Scientist: The target is a transcriptional regulator from Vibrio: MNQSILFSDQVTWDDTTEMVEFHAHQSGMLIVCLVSLEKLAQLAYQKEVAKHEAVAIFDSVRFDIEEIAEALIEDESFDEQGKIIIR

The starting antibody Fv, numbered sequentially along each chain, is: VH: QVQLVESGPEMRKPGESLKISCKTSGYTFTRHGIAWVRQLPGKGLQWMGIIALHLFFERYHPSVQGHVTMSTDSSLTTAYLQWSSLKASDTGIYYCARRGRDDYGRSYLDSWGQGTLVTVSS VL: DIQLTQSPDSLAVSLGERATINCKSSQSLYSERFGKERVAWYQHKSGQPPKLLFFWNSNRASGVSDRFSGSGSGTDFTLTIDNLQAEDVALYYCQHNPGLKYNFGQGTKLEIK

Folding the sequences together gives this model.
């Protein structure tokens, strides 16, 4: 499949941005994606999400986040560093 | 039964505003998305945009972005499409449609409103 | 963006015969995430809302007659209507929805000969 967007299973906390980092691949190119704690809380129907629970919450709503990321990648909505930011 | 019931036909002049509605019932409104699809005279179906309520995400087709506004009122389980300034080229039929939620219907428009005829002429 | 081109633009088929409508995409519609081709078919009869016929290529939507079938793979897809009946007169659309876009083909008009 030559135009597919594939997401890696690896997900980590990024202390610099205070967001959860995950990765997509399209046509052999790595795309770095970040999702905020506020967005995670929205998708999980919680008032807030603490740092220590962020990766677990991400996994519970992973497919929803990936759908948003796919849409942003298709729109070429990259920031100045070539990343996808989901807030 | 899932139902989407749209507001009735509208006649307007260019430059006028308009807000049409899509009242939903028979499902959990905030767990699905609502897309707007139009058919202009002599044309096929054209997707205009979607509010994916369960994703807290919305998206417009570039050809209508800035020209129309989609919104919802969850207490009324109603979606809206509105123009601040209509053009004659907006004449057409406007459908609302529900985005499916299960793995097999998730990406597809599984229930549709009857359509709202919008006529914009001098 | 992926383009969907339907053929023919219109066709007329005698009652009881088979109608065949083709849809060709500019790129493969196979979704590795879901293991299927991400294409749908819709019927749009005059004076009625559009109706979903098939999703994920060949999965029949509820209430769709078994005279209809959807098939294909990769970039080439077909909607087939066997034993054509008068109520089948409609516009037919293929559709692909990458990233919350809802790309429709241009449509195929089916009439009774």
């Amino acid at each position: 499949m030559n135009q597919s967007i594939l997401f890696s299973d690896q997900v980590t906390w990024d202390d610099t941005t205070e967001m959860v980092e995950f990765h997509a691949h399209q046509s052999g190119m790595l795309i770095v994606c970040l999702v905020s704690l506020e967005k995670l809380a929205q998708l999980a129907y919680q008032k807030e999400v603490a740092k220590h629970e962020a990766v677990a919450i991400f996994d519970s709503v992973r497919f929803d986040i990936e759908e948003i990321a796919e849409a942003l990648i298709e729109d070429e909505s990259f920031d100045e560093q070539g990343k996808i930011i989901i807030r | 039964q899932v139902q989407l019931v749209e507001s009735g036909p509208e006649m307007r002049k260019p430059g006028e505003s308009l807000k049409i509605s899509c009242k939903t019932s028979g499902y959990t409104f905030t767990r699905h998305g609502i897309a707007w699809v139009r058919q202009l005279p002599g044309k096929g179906l054209q997707w205009m945009g979607i509010i994916a309520l369960h994703l807290f995400f919305e998206r417009y087709h570039p050809s209508v972005q800035g020209h129309v506004t989609m919104s919802t009122d969850s207490s009324l389980t109603t979606a809206y499409l509105q123009w601040s300034s209509l053009k004659a080229s907006d004449t057409g039929i406007y459908y609302c449609a529900r985005r499916g939620r299960d793995d097999y219907g998730r990406s597809y428009l599984d229930s549709w409103g009857q359509g709202t005829l919008v006529t914009v002429s001098s | 963006d992926i383009q969907l081109t339907q053929s023919p633009d219109s066709l007329a088929v005698s009652l009881g015969e088979r109608a065949t409508i083709n849809c060709k995409s500019s790129q493969s519609l196979y979704s590795e995430r879901f293991g299927k081709e991400r294409v749908a078919w819709y019927q749009h009869k005059s004076g009625q809302p559009p109706k979903l016929l098939f999703f994920w290529n060949s999965n029949r939507a509820s209430g769709v007659s078994d005279r209809f079938s959807g098939s294909g793979s990769g970039t080439d897809f077909t909607l087939t209507i066997d034993n054509l009946q008068a109520e089948d007169v409609a516009l037919y659309y293929c559709q692909h929805n990458p990233g919350l876009k809802y790309n429709f083909g241009q449509g195929t008009k089916l009439e009774i000969k």

All structures and binding effects here are computed predictions, not measurements.

What does heavy Phe57Leu/Arg99Gln with light Glu37Asp do?

Colleague: Heavy Phe57 rests against target Ile68, Ala71 and Leu72, heavy Arg99 pairs with target Glu67, and light Glu37 has no stable contact. The variant is expected to enhance affinity and becomes the parent. Heavy Leu57 keeps only Ile68, heavy Gln99 grazes Glu67, and light Asp37 stays uninvolved. Heavy Arg106 settles against Glu67, while backbone hydrogen bonds link heavy Thr30 to target Tyr45 and light Tyr30 to target Ser4. Smaller side chains may allow closer seating, but no single mutation can be credited.

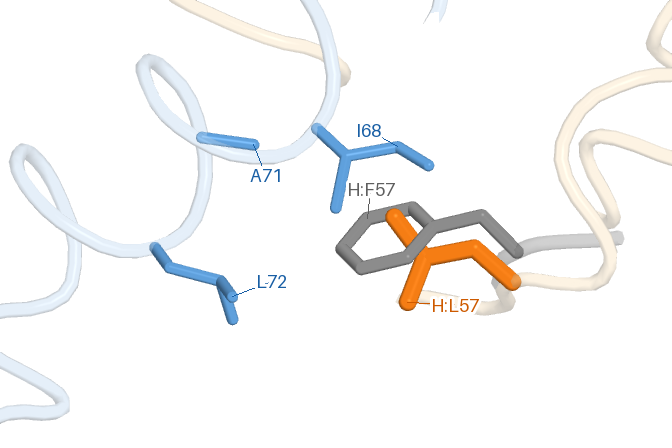
Heavy Phe57Leu, with the old side chain gray, the new one orange, and target Ile68, Ala71 and Leu72 blue. Each close-up shows one of several predicted models, with close polar atoms joined by dashes; only those that persist from model to model count as bonds in the text.

Scientist: What about light Val39Phe?

Colleague: The valine makes no lasting target contact. Predicted affinity is essentially unchanged, so the parent stays. Phenylalanine does not engage the target either, which probably explains it.

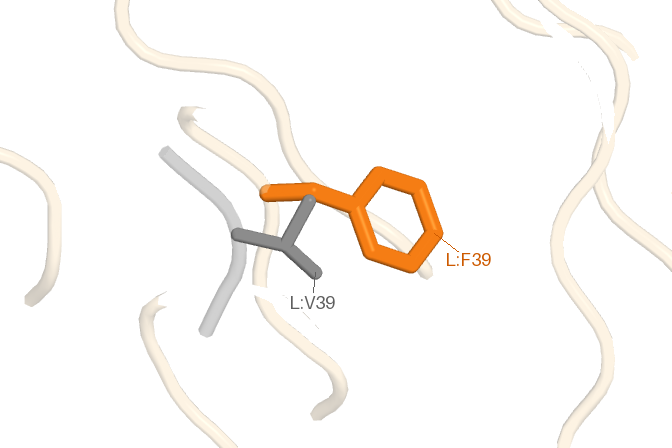
Light Val39Phe, with no target residue close enough to draw.

Scientist: And light Glu32Asn?

Colleague: The glutamate hydrogen-bonds to target Asn2 and Ser4 and lies against Leu6. Affinity is expected to hold level, and the mutation is not kept. Asparagine loses Asn2 but retains the others, suggesting the charge is dispensable.

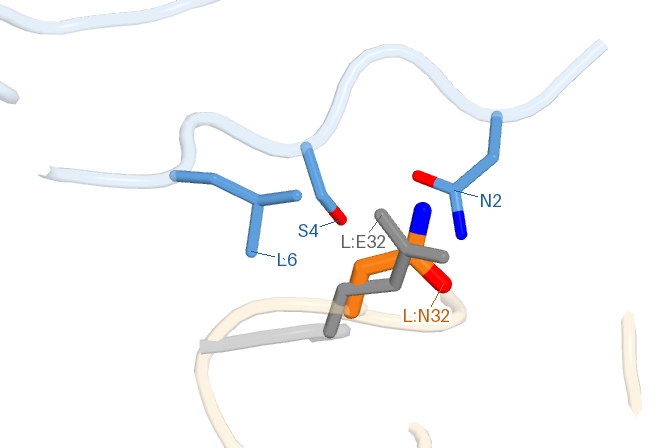
Light Glu32Asn beside target Asn2, Ser4 and Leu6.

Scientist: How does light Ser31Thr fare?

Colleague: The serine only brushes target Ser4. Expected affinity is about the same, leaving the parent in place. Threonine has no steady contact. Light Arg33 trades target Glu70 for Asp9 and the Phe7 backbone but nears the like-charged Arg62, so gains and losses may cancel.

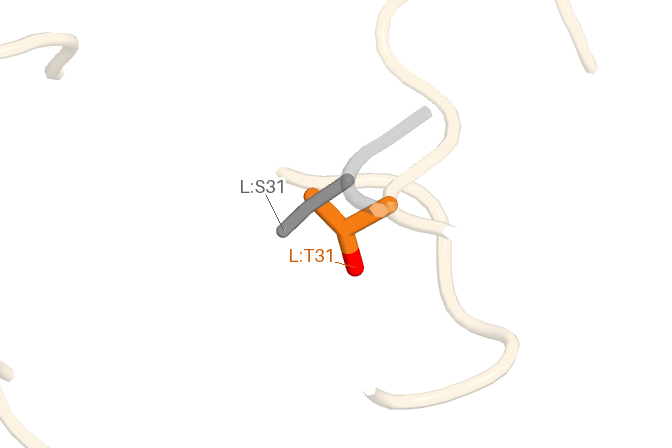
Light Ser31Thr, with the old binder overlaid on the new pose and no target residue within drawing range.

Scientist: Suppose we combine light Ser28Gly/Arg33Ala/Pro98Ala?

Colleague: Light Arg33 lies against target Phe7 and Glu66 and forms a salt bridge with Glu70. Light Ser28 has no regular partner, and light Pro98 skims target Glu74. This combination is expected to reduce affinity and is dropped. Light Ala33 manages only glancing contacts, the other two positions change little, and heavy Arg106 loses its bridge to target Asp64. Removing the arginine is the likeliest cause, though it is not isolated.

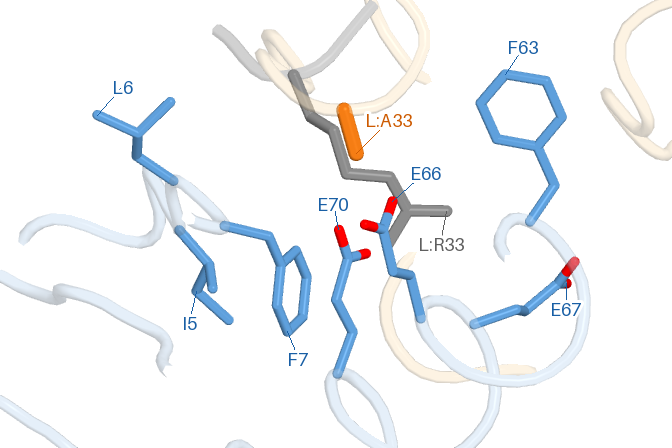
Light Arg33Ala near target Phe7, Glu66 and Glu70.

Scientist: What happens with light Gly99Ser?

Colleague: The glycine just reaches target Glu70 and Ala71. No real change in affinity is expected, so glycine stays. Serine contacts both, hydrogen-bonding to Glu70 and, through a backbone bond, to Glu74. These bonds may only repay the cost of displacing water.

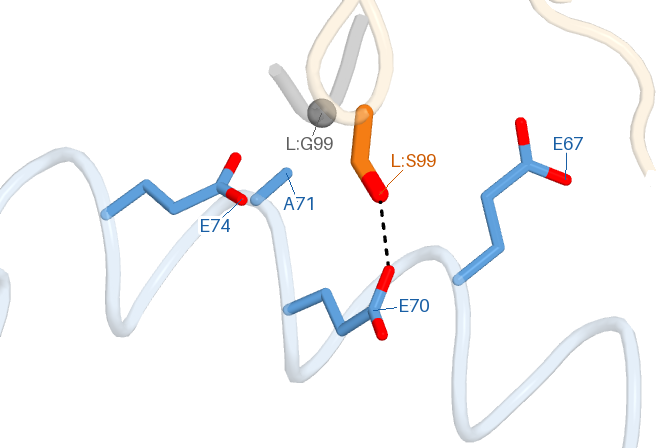
Light Gly99Ser beside target Glu70, Ala71 and Glu74.

Scientist: And heavy Tyr104Ile with light Arg33Ile/Gly99Asp?

Colleague: Heavy Tyr104 grazes target Phe63, light Arg33 holds Phe7, Glu66 and Glu70, and light Gly99 skims Glu70 and Ala71. The set is expected to reduce affinity sharply and is discarded. The antibody adopts a different pose: heavy Ile104 is disengaged, light Ile33 meets target Gln26, Met29 and Phe78, and light Asp99 makes a backbone hydrogen bond to target Asp75 despite their like charges. Removing a positive charge and adding a negative one probably suits this acidic surface poorly.

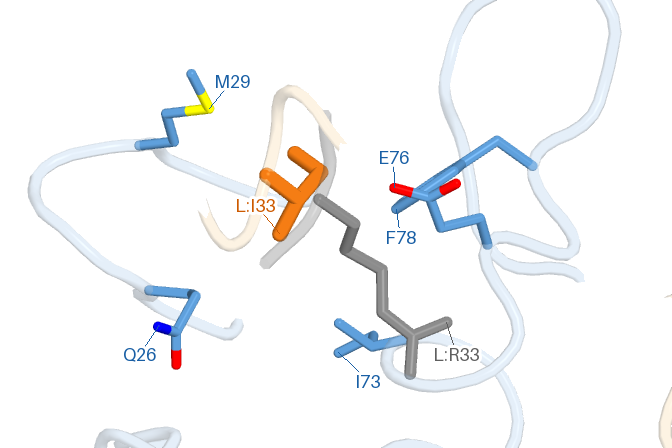
Light Arg33Ile near target Gln26, Met29 and Phe78, with the old binder overlaid on the new pose.

Scientist: What does heavy Leu55Tyr do?

Colleague: The leucine nestles against target Asp64, Glu67 and Ile68, with a backbone hydrogen bond to Lys39. Tyrosine is expected to reduce affinity, so leucine remains. Tyrosine keeps those contacts, reaches target Leu43 and hydrogen-bonds to Asp64 and Glu67. The contacts do not explain the loss, though crowding by the ring is possible.

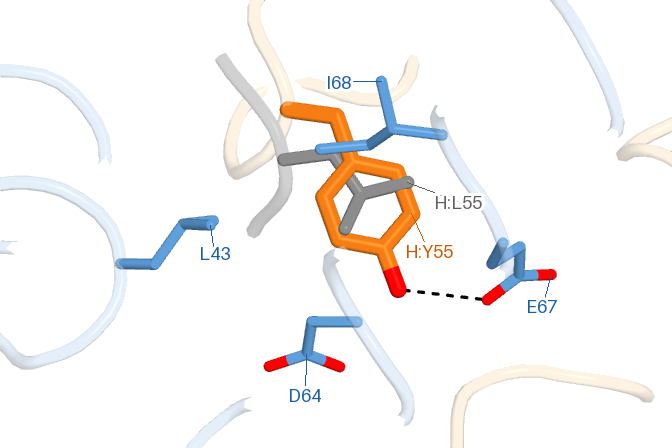
Heavy Leu55Tyr among target Leu43, Asp64, Glu67 and Ile68.

Scientist: How about heavy Arg31Phe?

Colleague: The arginine leans on target Tyr45. Predicted affinity stays about level, and the parent stands. The new ring hardly reaches Tyr45, but heavy Phe56 picks up that contact, perhaps compensating.

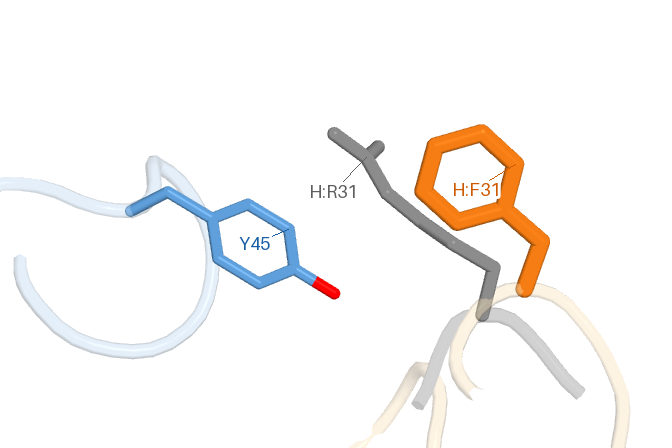
Heavy Arg31Phe beside target Tyr45.

Scientist: What of heavy Leu55Ala/Arg106Leu with light Lys101Asn?

Colleague: Heavy Leu55 covers target Asp64, Glu67 and Ile68. Heavy Arg106 bridges to both acids and touches target Phe63, while light Lys101 pairs with target Asp75. These mutations are expected to reduce affinity greatly and are left behind. No reliable pose emerges, so the new contacts are unknown. Losing salt bridges and packing together is a plausible cause.

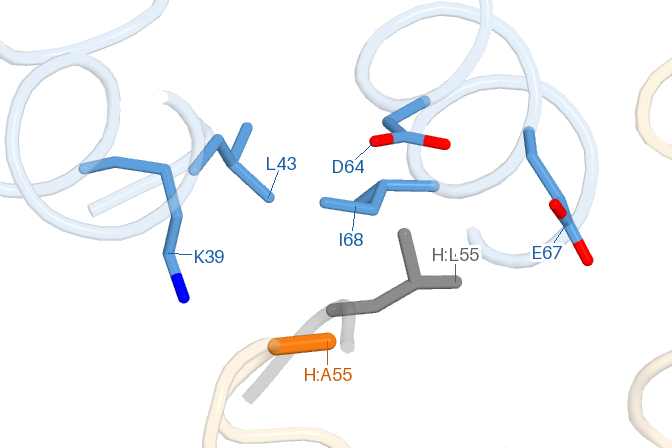
Heavy Leu55Ala overlaid on the parent's pose, near target Asp64, Glu67 and Ile68.

Scientist: And heavy Phe56Val/Arg101Phe with light Arg33Ile?

Colleague: Heavy Phe56 lies on target Gln42 and makes a backbone hydrogen bond to Lys39. Heavy Arg101 brushes target Asp64, and light Arg33 engages Phe7, Glu66 and Glu70. A large reduction in affinity is expected, so the parent stays. The antibody cannot be placed with confidence. Removing arginines near target acids may contribute, as may losing the ring against Gln42.

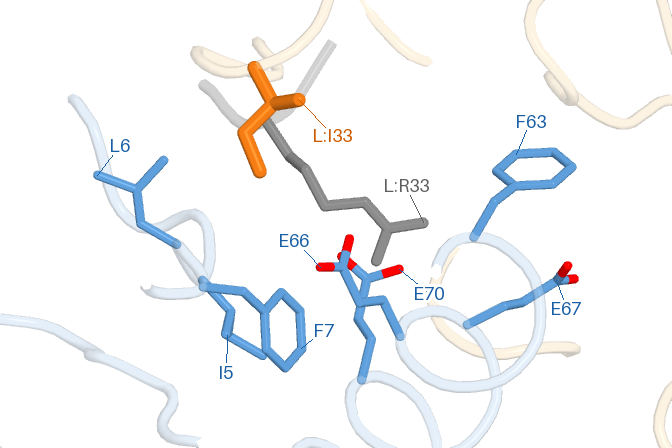
Light Arg33Ile overlaid on the parent's pose, near target Phe7, Glu66 and Glu70.

Scientist: What comes of heavy Leu55Phe/Phe56Tyr/Asp103Ser?

Colleague: Heavy Leu55 sits on target Asp64, Glu67 and Ile68, heavy Phe56 meets Lys39 and Gln42, and heavy Asp103 skims Phe63. The variant is expected to reduce affinity markedly and is set aside. Heavy Phe55 adds target Leu43, heavy Tyr56 loses the Lys39 bond, and heavy Ser103 has no stable partner. Heavy Arg106 loses its Asp64 bridge, although light Arg33 and Arg38 gain bridges to target Glu67. A ring at heavy 55 may again fit poorly, but the mutations cannot be separated.

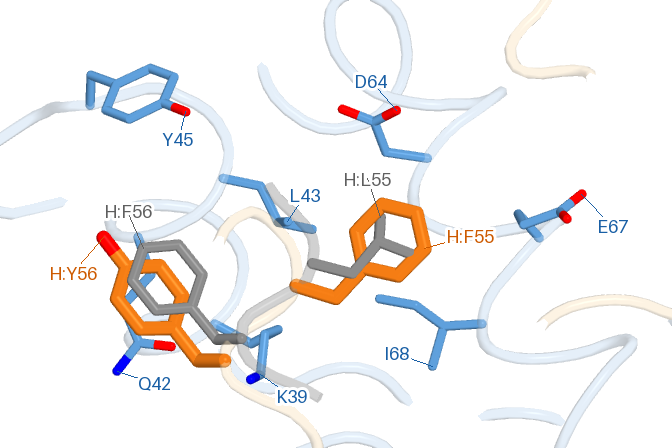
Heavy Leu55Phe/Phe56Tyr near target Lys39, Gln42, Leu43, Asp64 and Glu67.

Scientist: And heavy Phe56Tyr/Arg59Val/Arg106Tyr?

Colleague: Heavy Phe56 contacts target Lys39 and Gln42, heavy Arg59 pairs with Asp75, and heavy Arg106 with Asp64 and Glu67. Together the mutations are expected to reduce affinity, and none is kept. The pose shifts. Heavy Tyr56 adds target Leu43 and Tyr45, but heavy Val59 disengages and heavy Tyr106 merely grazes Glu67. The extra packing probably cannot replace the salt bridges.

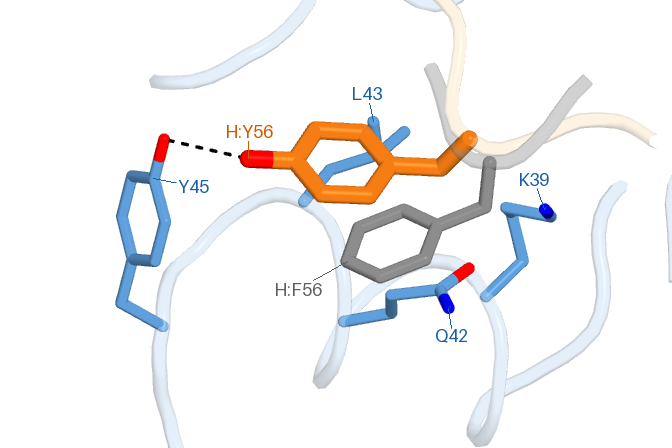
Heavy Phe56Tyr beside target Lys39, Gln42, Leu43 and Tyr45.

Scientist: What does light Gly99Arg do?

Colleague: The glycine lightly touches target Glu70 and Ala71. Arginine here is expected to reduce affinity severely and is rejected. It lies along target Glu70 and Glu74 without a salt bridge and hydrogen-bonds to the Gln3 backbone. Meanwhile, heavy Arg106 loses its packing against target Glu67, as does light Arg33 against Phe7. Since serine is tolerated, bulk may be disturbing the interface.

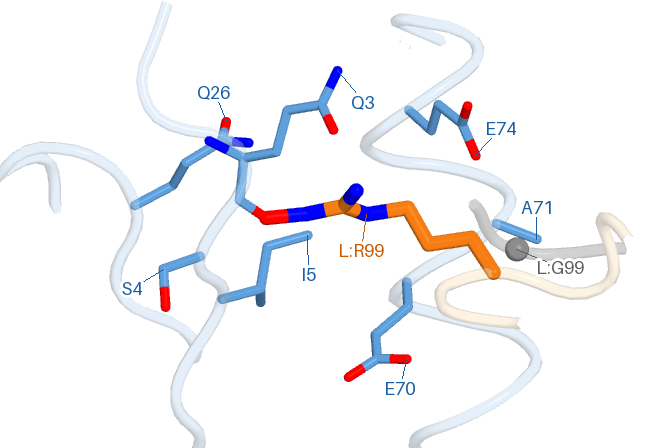
Light Gly99Arg near target Gln3, Glu70 and Glu74.

Scientist: How does heavy His54Lys fare?

Colleague: The histidine makes only faint contact with target Leu43, Tyr45, Asp64 and Glu67. Lysine is expected to enhance affinity, and this variant becomes the parent. It forms a salt bridge with Asp64, hydrogen-bonds to the Leu43 backbone and rests against Tyr45. Its flexible, charged side chain seems to reach partners histidine cannot, outweighing the backbone bonds lost by heavy Thr30 and Leu55.

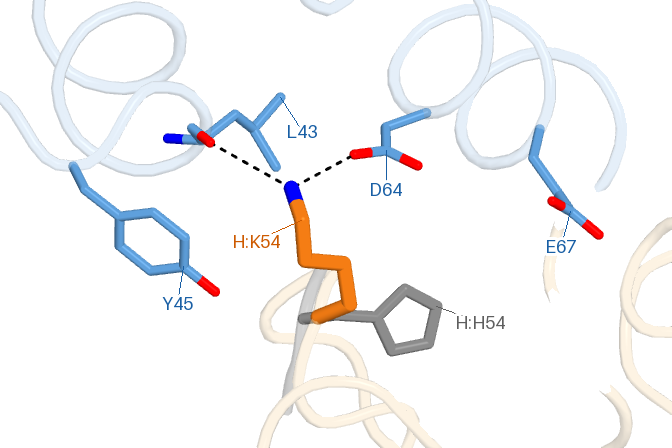
Heavy His54Lys among target Leu43, Tyr45, Asp64 and Glu67.

Scientist: And heavy Lys54Val with light Arg33Met/Pro98Arg?

Colleague: Heavy Lys54 holds target Leu43, Tyr45 and Asp64. Light Arg33 touches target Phe7 and now bridges to both Glu66 and Glu70, while light Pro98 skims Glu74. The combination is expected to reduce affinity steeply, so the parent stands. Light Arg98 gains a bridge to Glu74, but heavy Val54 scarcely reaches the target, light Met33 offers only packing against Phe63 and Glu66, and heavy Arg106 loses its bridges. The lost charge pairs probably outweigh the new one.

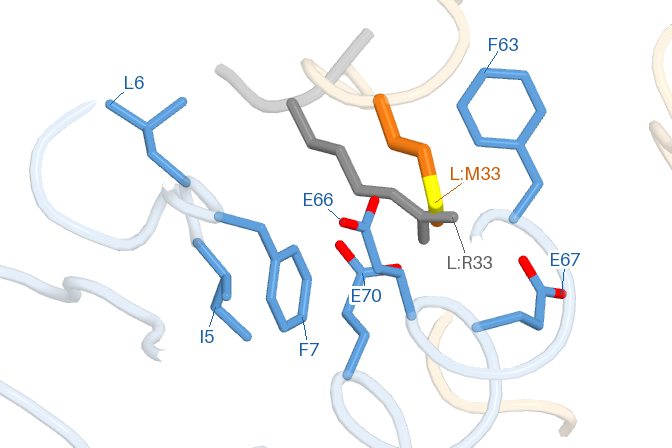
Light Arg33Met near target Phe7, Phe63, Glu66 and Glu70.

Scientist: Which design is best overall?

Colleague: It carries heavy His54Lys/Phe57Leu/Arg99Gln and light Glu37Asp. Together these are expected to enhance affinity greatly over the start, with moderate confidence in the modelled interface. Its sequence is: VH: QVQLVESGPEMRKPGESLKISCKTSGYTFTRHGIAWVRQLPGKGLQWMGIIALKLFLERYHPSVQGHVTMSTDSSLTTAYLQWSSLKASDTGIYYCARQGRDDYGRSYLDSWGQGTLVTVSS VL: DIQLTQSPDSLAVSLGERATINCKSSQSLYSERFGKDRVAWYQHKSGQPPKLLFFWNSNRASGVSDRFSGSGSGTDFTLTIDNLQAEDVALYYCQHNPGLKYNFGQGTKLEIK

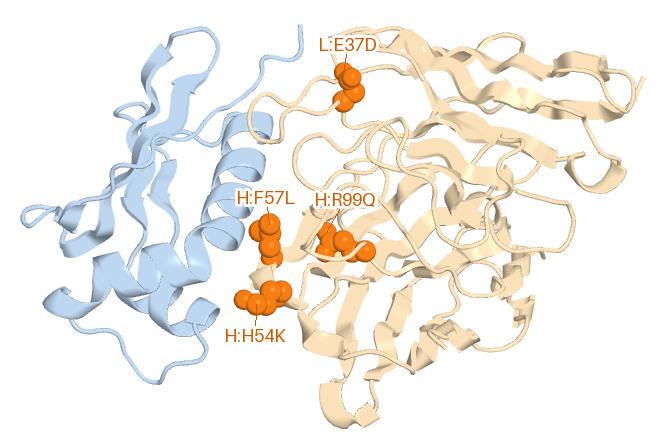
The final complex, with the target pale blue, the binder pale orange and side chains that differ from the start as orange spheres.

Scientist: So what does this target want from a binder?

Colleague: The predictions favor well-placed positive side chains along its acidic helix: heavy Lys54 at target Asp64, heavy Arg106 at Asp64 and Glu67, light Arg33 at Glu66 and Glu70, light Arg38 at Glu70, and heavy Arg59 and light Lys101 at Asp75. Of these, only heavy Lys54 has its benefit isolated by a single mutation.

Around those charges, the models favor leucines at heavy 55 and light 100 against target Glu67, and aromatic packing by heavy Phe56 on target Gln42 and Tyr45 and by light Phe34 on target Phe63. Light Tyr30 and Glu32 hold target Ser4 through backbone hydrogen bonds, and light 32 also accepts asparagine.

The predictions disfavor combinations that strip away those salt bridges, an aromatic ring at heavy 55, and a bulky or possibly an acidic residue at light 99. Extra contacts or positive charge alone are not enough, as a side chain also appears to need room to sit without displacing its neighbors.